Side-chain edits in a minibinder against a bacterial HEPN domain-containing protein

The target, a bacterial HEPN domain-containing protein or one domain of it, has the sequence: MAKDLKDILKLWKIKAEHDIKAAEKELFSIDPLTDIVCFHAQQAAEKYLKYFLVSKGEVPSKTHNLKELLIKCISFDEEFKQLDYIIFMTEYAVEMRYPDDFYIPTIKEANEAYKAALNVSKFVLSKISI

The starting minibinder, 64 residues long, has the sequence: QEEDEDEDDEGDAEVAERLLAVAKEFAENEPDSPRVKRAIEVLEEMGFRAEKEAFEEFVKKRRQ

Backbone model:
């Protein structure tokens, strides 16, 4: 189990990178689906936070709540407080869970979500980089 | 008065560099494609004016 930690971390990193690329490809698409961009941006942020927690010996939670993940990350490294702004993306993981509220993110919101995901990626990788 | 830097403007340089690189990949073999036009829009929407101008110059050279 401990000797497989590198393999487990590698898989978390790869899956997070795939979500970054998915958001990016959609952002550059003709008539981009902004909800899809935002969904993958949230998924990337979630997976990078889980990647950090696994690197600290935590068992990854099944939560999609970025606030819960971020609070745990802060308990290990207070510098994660600078990522507090990403909490706005938590609702993007829920595929229209509010049927009386058809919210399609604006282009500006999709751009902000994508930038936030890249910033989370950069920040987490700086904490784990070898 | 609101400033563009209130969340992530100072961290945007790496984002801008990445988006410029991706845009150039789209234009490498198809400088007239709709994806090139979309890439210009993305750079403008993100506020990356210098990168947009560099990309437009790149596209002009690829068109001959």
């Amino acid at each position: 189990m401990a000797k497989d930690l590198k393999d487990i971390l590698k898989l978390w990193k790869i899956k997070a990178e795939h979500d970054i690329k998915a958001a990016e490809k959609e952002l550059f698409s003709i008539d981009p689906l902004t909800d899809i961009v935002c969904f993958h941006a949230q998924q990337a942020a979630e997976k990078y936070l889980k990647y950090f927690l696994v690197s600290k010996g935590e068992v990854p939670s099944k939560t999609h709540n970025l606030k819960e993940l971020l609070i745990k990350c802060i308990s290990f490294d207070e510098e994660f407080k600078q990522l507090d702004y990403i909490i706005f993306m938590t609702e993007y993981a829920v595929e229209m869970r509010y049927p009386d509220d058809f919210y399609i993110p604006t282009i500006k919101e999709a751009n902000e979500a994508y930038k936030a995901a890249l910033n989370v990626s950069k920040f987490v990788l700086s904490k784990i980089s070898i | 008065q609101e400033e563009d830097e209130d969340e992530d403007d100072e961290g945007d340089a790496e984002v801008a560099e990445r988006l410029l690189a991706v845009a150039k990949e789209f234009a490498e073999n198809e400088p007239d494609s709709p994806r090139v036009k979309r890439a210009i829009e993305v750079l403008e929407e993100m506020g990356f004016r210098a990168e947009k101008e560099a990309f437009e110059e790149f596209v002009k050279k690829r068109r001959q």

The site comprises a target helix bearing Glu24, Leu27 and Phe28, the following loop with Ser29, Ile30 and Pro32, and a helical stretch from Ile107 to Lys122. The binder meets it with its first two helices, gathering nonpolar side chains around target Phe28 and placing charged ones to either side. All structures and binding outcomes here are predictions from a modelled interface, not measurements.

Each design is made from, and compared with, the best one so far, called the reference. The starting sequence is the first reference, and edited residues always belong to the binder.

The first design combines Ala23 to Ile in helix 1 with Pro34 to Tyr and Met46 to Tyr in helix 2. Ala23 grazes target Phe28, Pro34 rests on target Ile30, and Met46 lies against target Asn111. Set against the reference, the variant is predicted to bind far less well. It has no reliable placement on the target, so its contacts are unknown. All three edits add bulk and could crowd the interface, but none can be singled out.

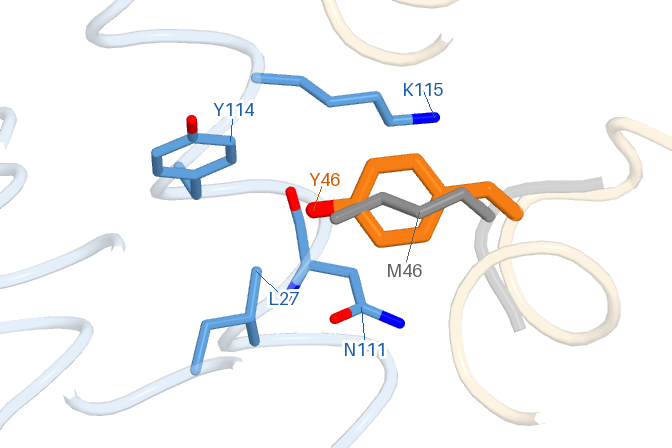
Met46 to Tyr, overlaid on the reference pose, with the old side chain in gray, the new one in orange, and target Leu27, Asn111, Tyr114 and Lys115 in blue. Only one of the repeated predictions is pictured each time, with dashes for its possible hydrogen bonds; the text counts only contacts that most of the models share.

Val22 to Ile alters a helix 1 residue that touches target Glu24 and Phe28. For predicted binding, the edit is beneficial, and this design becomes the reference. Ile22 has the same partners. It keeps the branched shape of valine and adds one carbon, which probably fills the space beside the aromatic ring more completely.

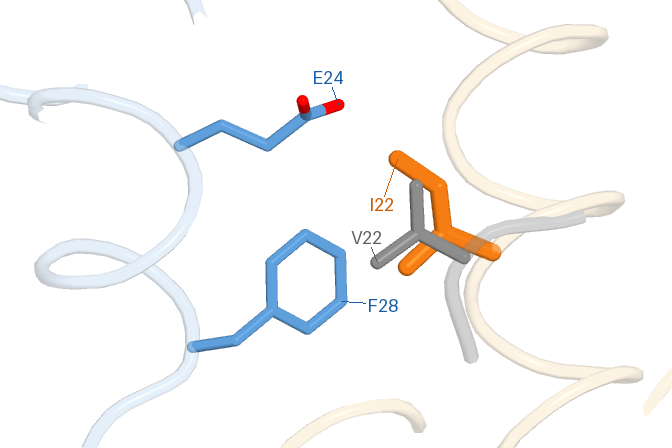
Val22 to Ile, with target Glu24 and Phe28.

Arg18 to Leu replaces a helix 1 residue that forms a salt bridge with target Glu24, hydrogen bonds to target Tyr114 and leans on target Leu118. The computed change in binding is a large decrease, and the edit is dropped. No dependable complex emerges. Leucine can supply nonpolar surface but neither a charge nor a side-chain hydrogen bond, suggesting that the polar end of arginine helps hold the binder in place.

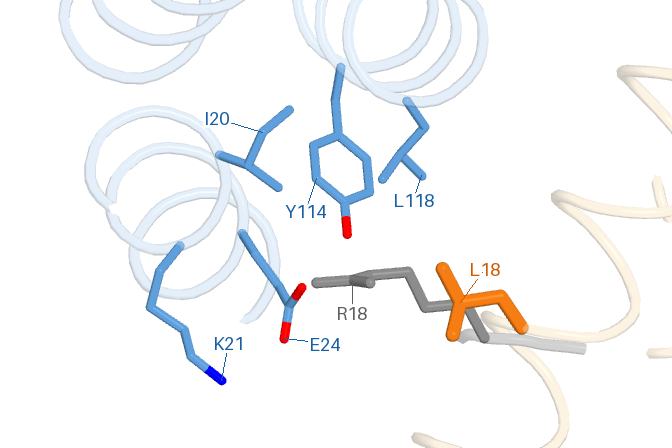
Arg18 to Leu, with target residues including Glu24, Tyr114 and Leu118.

Asp12 to Glu, Glu14 to Met and Arg18 to Ala come together in helix 1. Asp12 has no persistent partner, Glu14 pairs with target Lys122, and Arg18 spans target Glu24, Tyr114 and Leu118. Modelled binding is far inferior to that of the reference, which stands. The binder's position is left uncertain. Losing Arg18 could account for this, given the leucine result, although the other edits may contribute.

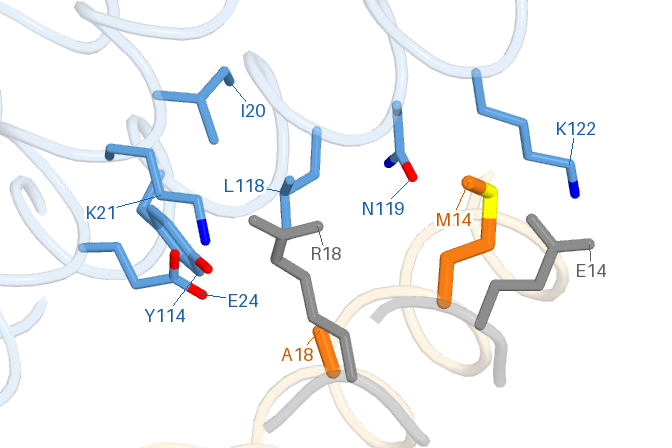
Arg18 to Ala and Glu14 to Met, overlaid on the reference pose near target Glu24, Tyr114, Leu118 and Lys122.

Glu14 to Ala, made alone, removes the side chain that lies along target Lys122 and forms a salt bridge with it. The edit is essentially inconsequential for predicted binding and is not kept. Ala14 only brushes the lysine. Salt bridges at the edge of an interface often contribute little because water competes for both charges, and that may apply here.

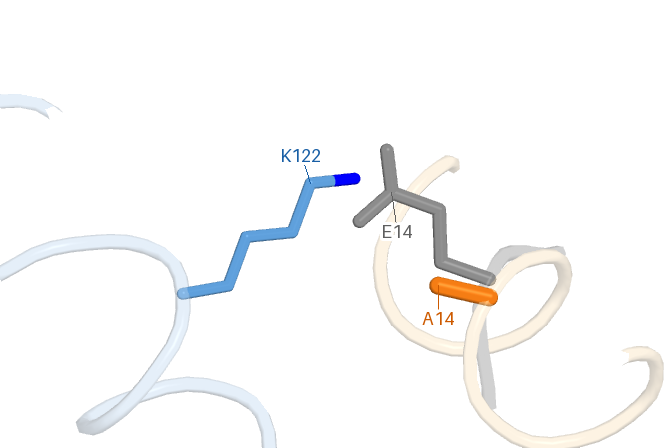
Glu14 to Ala, with target Lys122.

Arg38 to Lys is an edit in helix 2, where the arginine hydrogen bonds to the backbone of target Leu27 and Ser29 and lies across target Phe28, Ser29, Ile30 and Pro32. Computed binding falls sharply, so Arg38 stays. The variant cannot be placed with confidence. Since lysine preserves the positive charge, the position probably depends on arginine's flat guanidinium group, which can donate hydrogen bonds to several backbone carbonyls at once.

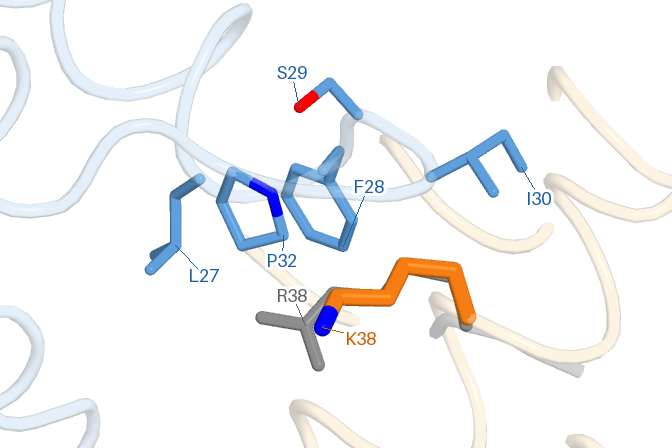
Arg38 to Lys, with target Leu27, Phe28, Ser29, Ile30 and Pro32.

The next design joins Arg18 to Tyr, Ile22 to Trp and Phe48 to Tyr. Arg18 engages target Glu24, Tyr114 and Leu118, Ile22 meets target Glu24 and Phe28, and Phe48, in a binder loop, just reaches target Lys115. Compared with the reference, the variant is expected to bind far worse and is discarded. No trustworthy contacts can be read from it. The missing arginine is again a plausible cause, and tryptophan may be too large for position 22, but the effects cannot be separated.

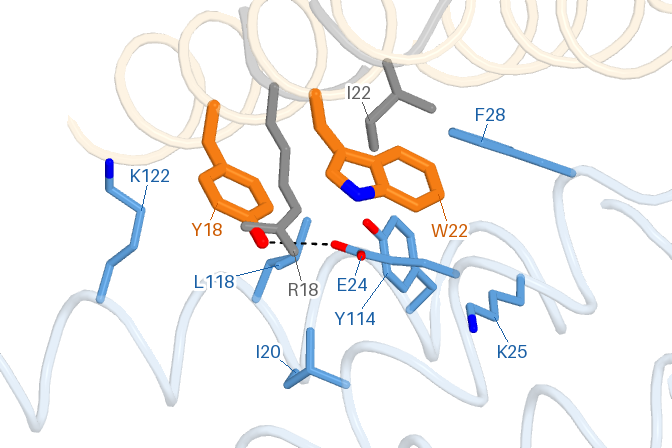
Arg18 to Tyr and Ile22 to Trp, with target residues including Glu24, Phe28, Tyr114 and Leu118.

Arg38 to Glu reverses the charge of the residue that bonds to the backbone of target Leu27 and Ser29. For predicted binding, this is very harmful, and the reference is unchanged. The model settles on no clear bound arrangement. A carboxylate cannot donate the hydrogen bonds that arginine does, and it is likely to be repelled by carbonyl oxygens.

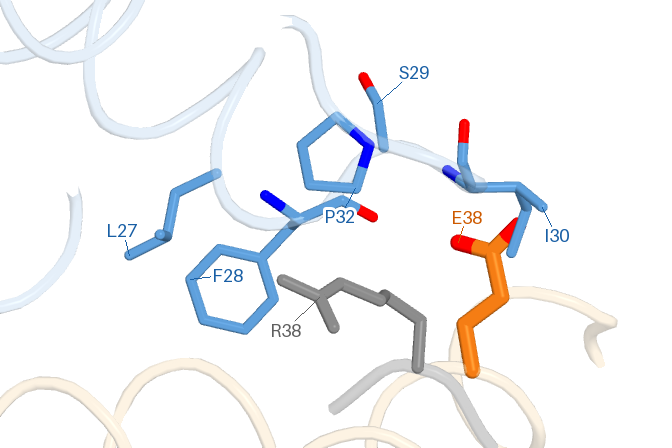
Arg38 to Glu, overlaid on the reference pose beside target Leu27 through Ile30 and Pro32.

Arg38 to Ser puts a small, neutral side chain where arginine stretches along the same target loop. The modelled effect is a large loss of binding, and the edit is rejected. Placement is again unreliable. Serine can donate a hydrogen bond but is presumably too short to reach. Together, the substitutions at this position suggest a need for both the length and the bonding geometry of arginine.

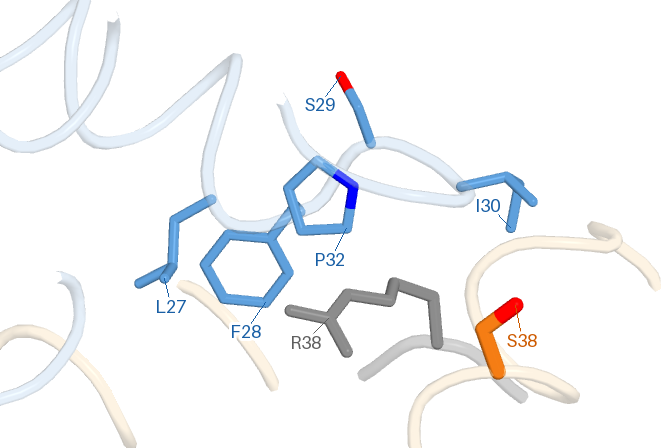
Arg38 to Ser, overlaid on the reference pose beside target Leu27 through Ile30 and Pro32.

Leu19 to Arg changes a helix 1 residue seated against target Phe28 and Tyr114. Next to the reference, predicted binding is far poorer, so leucine is retained. No well-defined complex is obtained. The likely difficulty is that a long, charged side chain must shed water to enter an aromatic patch that suits a compact hydrocarbon.

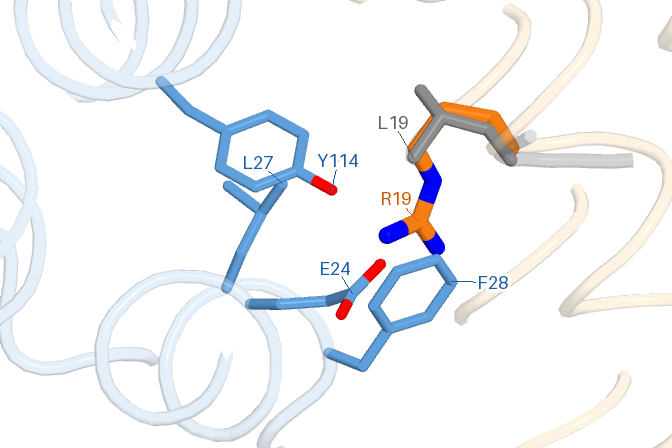
Leu19 to Arg, overlaid on the reference pose with target Glu24, Leu27, Phe28 and Tyr114.

Glu45 to Tyr introduces a ring in helix 2, where the glutamate rests against target Ile107. The edit is strongly detrimental to computed binding and is set aside. The variant has no secure position on the target. A rigid ring may not fit here, but the known contact does not explain so large an effect.

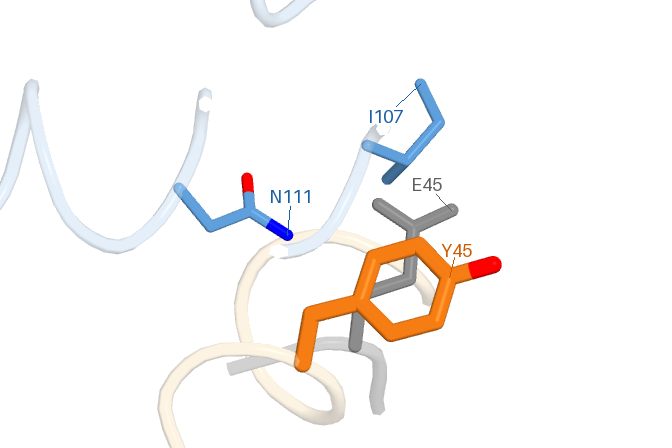
Glu45 to Tyr, with target Ile107 and Asn111.

Ala39 to Leu enlarges a helix 2 residue in direct contact with target Phe28. Predicted binding drops steeply, and alanine stays. The new contacts cannot be established. Alanine probably lets the helix approach the ring closely, whereas leucine, although also nonpolar, would push it away and might displace the neighbouring binder residue Arg38.

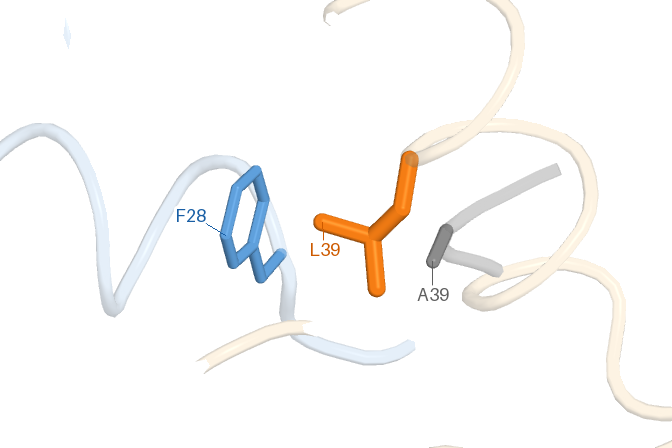
Ala39 to Leu, with target Phe28.

Met46 to Phe replaces a helix 2 residue that, in the current reference, touches target Asn111 and Lys115. The variant's modelled binding is far superior, and it becomes the reference. Phe46 keeps both partners and adds target Leu27 and Tyr114, so the ring appears to fill a hollow between the two target helices. Tyrosine at this position was part of the unfavorable first design. Either its hydroxyl is poorly tolerated or the accompanying edits caused that loss.

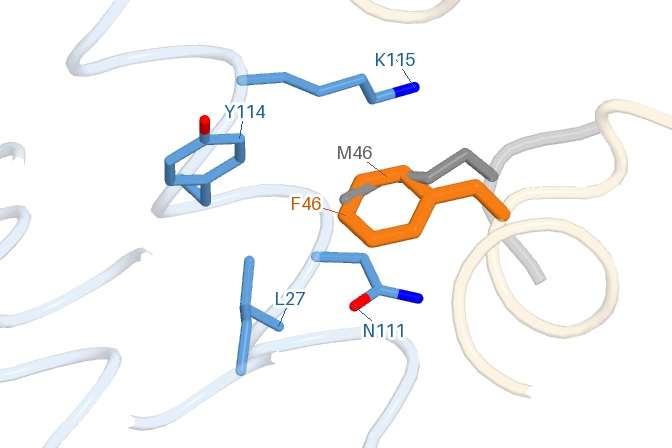
Met46 to Phe, with target Leu27, Asn111, Tyr114 and Lys115.

Val42 to Leu lengthens a helix 2 side chain that sits against target Phe28. For predicted binding, the edit is harmful, and valine is kept. Leu42 reaches target Leu27 as well as Phe28, so the contacts alone do not explain the decline. The larger residue may strain an already close fit, in which case touching more of the target brings no advantage.

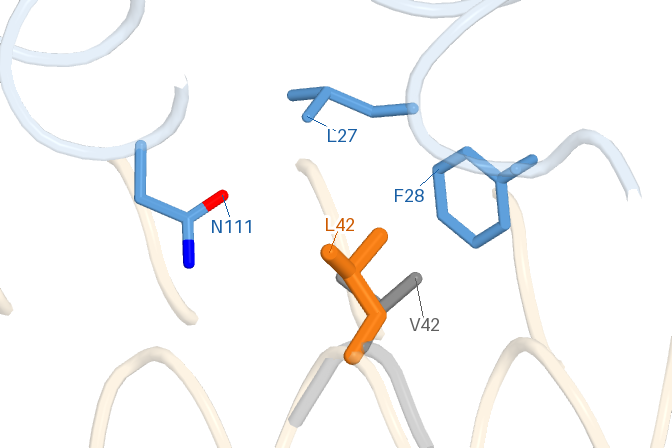
Val42 to Leu, with target Leu27, Phe28 and Asn111.

Glu57 to Asp shortens a helix 3 residue that has no lasting contact with the target. Computed binding shows no appreciable change, and the reference stands. Asp57 is likewise clear of the target, and a substitution that preserves charge away from the interface presumably has little to disturb.

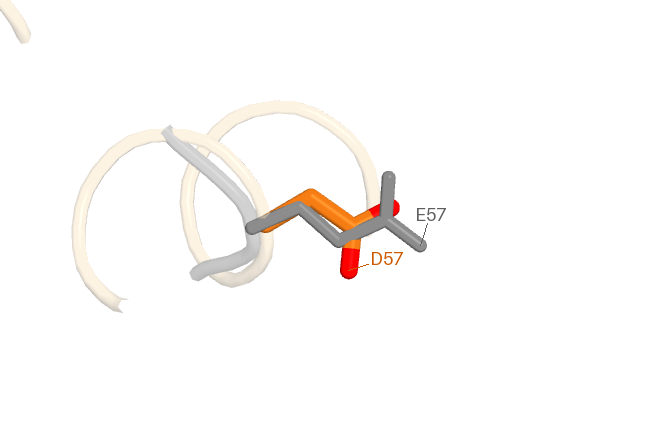
Glu57 to Asp, with no target residue near enough to be drawn.

Another design combines Gln1 to Asn, Phe26 to Tyr and Glu45 to Ser. Gln1, at the start of the chain, has no regular partner, Phe26 in helix 1 meets target Phe28, and Glu45 touches target Ile107. Set against the reference, the variant is predicted to bind better, and all three edits are carried forward. Asn1 remains unengaged, Tyr26 keeps the contact with target Phe28, and Ser45 hydrogen bonds to target Asn111 through both its backbone and its side chain. These bonds offer a plausible explanation, but no design isolates the serine, so the gain belongs to the set.

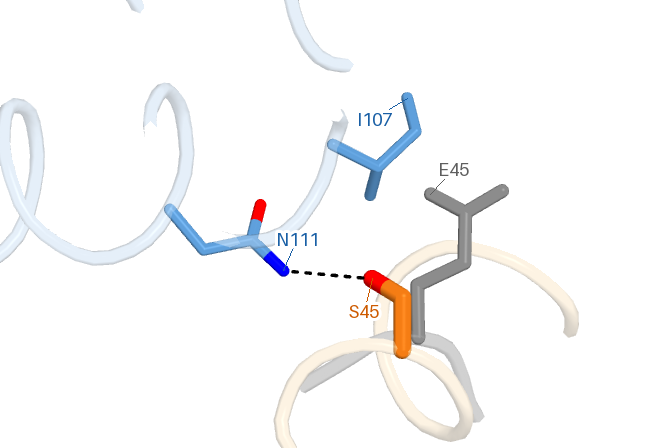
Glu45 to Ser, with target Ile107 and Asn111.

Tyr26 to Val exchanges the ring that lies against target Phe28 for a small branched group. The edit makes little difference to expected binding, and Tyr26 remains. Val26 has no consistent contact with the target, which suggests that this part of the cluster around target Phe28 is dispensable.

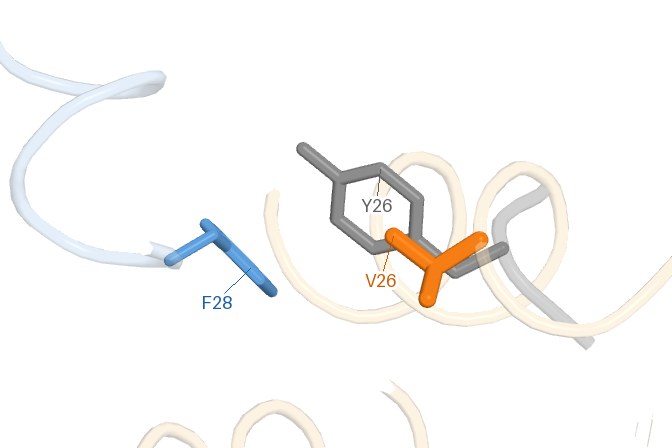
Tyr26 to Val, with target Phe28.

The best design overall carries Gln1 to Asn, Val22 to Ile, Phe26 to Tyr, Glu45 to Ser and Met46 to Phe. It is predicted to bind far better than the starting design, and its interface is modelled with confidence.

Its sequence is: NEEDEDEDDEGDAEVAERLLAIAKEYAENEPDSPRVKRAIEVLESFGFRAEKEAFEEFVKKRRQ

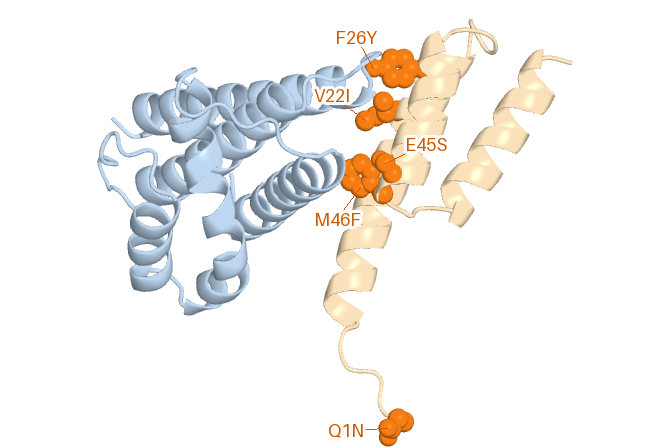
The whole final complex, with the target in pale blue, the binder in pale orange and the side chains that differ from the start as orange spheres.

The predictions favor a binder with a closely fitted nonpolar patch around target Phe28, flanked by two arginines. Binder Arg18 links target Glu24 and Tyr114, while binder Arg38 holds the backbone of target Leu27 and Ser29, a role that even lysine does not fill in the models. Within the binder's patch, the preferred residues are leucine at 19, isoleucine at 22, a small alanine at 39 and a compact valine at 42, with Val15 lying nearby against target Lys115 and Leu118. Phenylalanine at binder position 46, reaching both target helices, gives the largest predicted gain.

The periphery appears more permissive. Binder positions 14 and 26 give up contacts at little computed cost, and position 57 accepts a conservative edit. Binder Ser45 bonds to target Asn111 and binder Asp12 forms a salt bridge with target Lys115 in the final model, although neither contribution is tested alone. The predictions argue against replacing either arginine, putting a positive charge at binder position 19, enlarging 39 or 42 to leucine, or placing tyrosine at 45.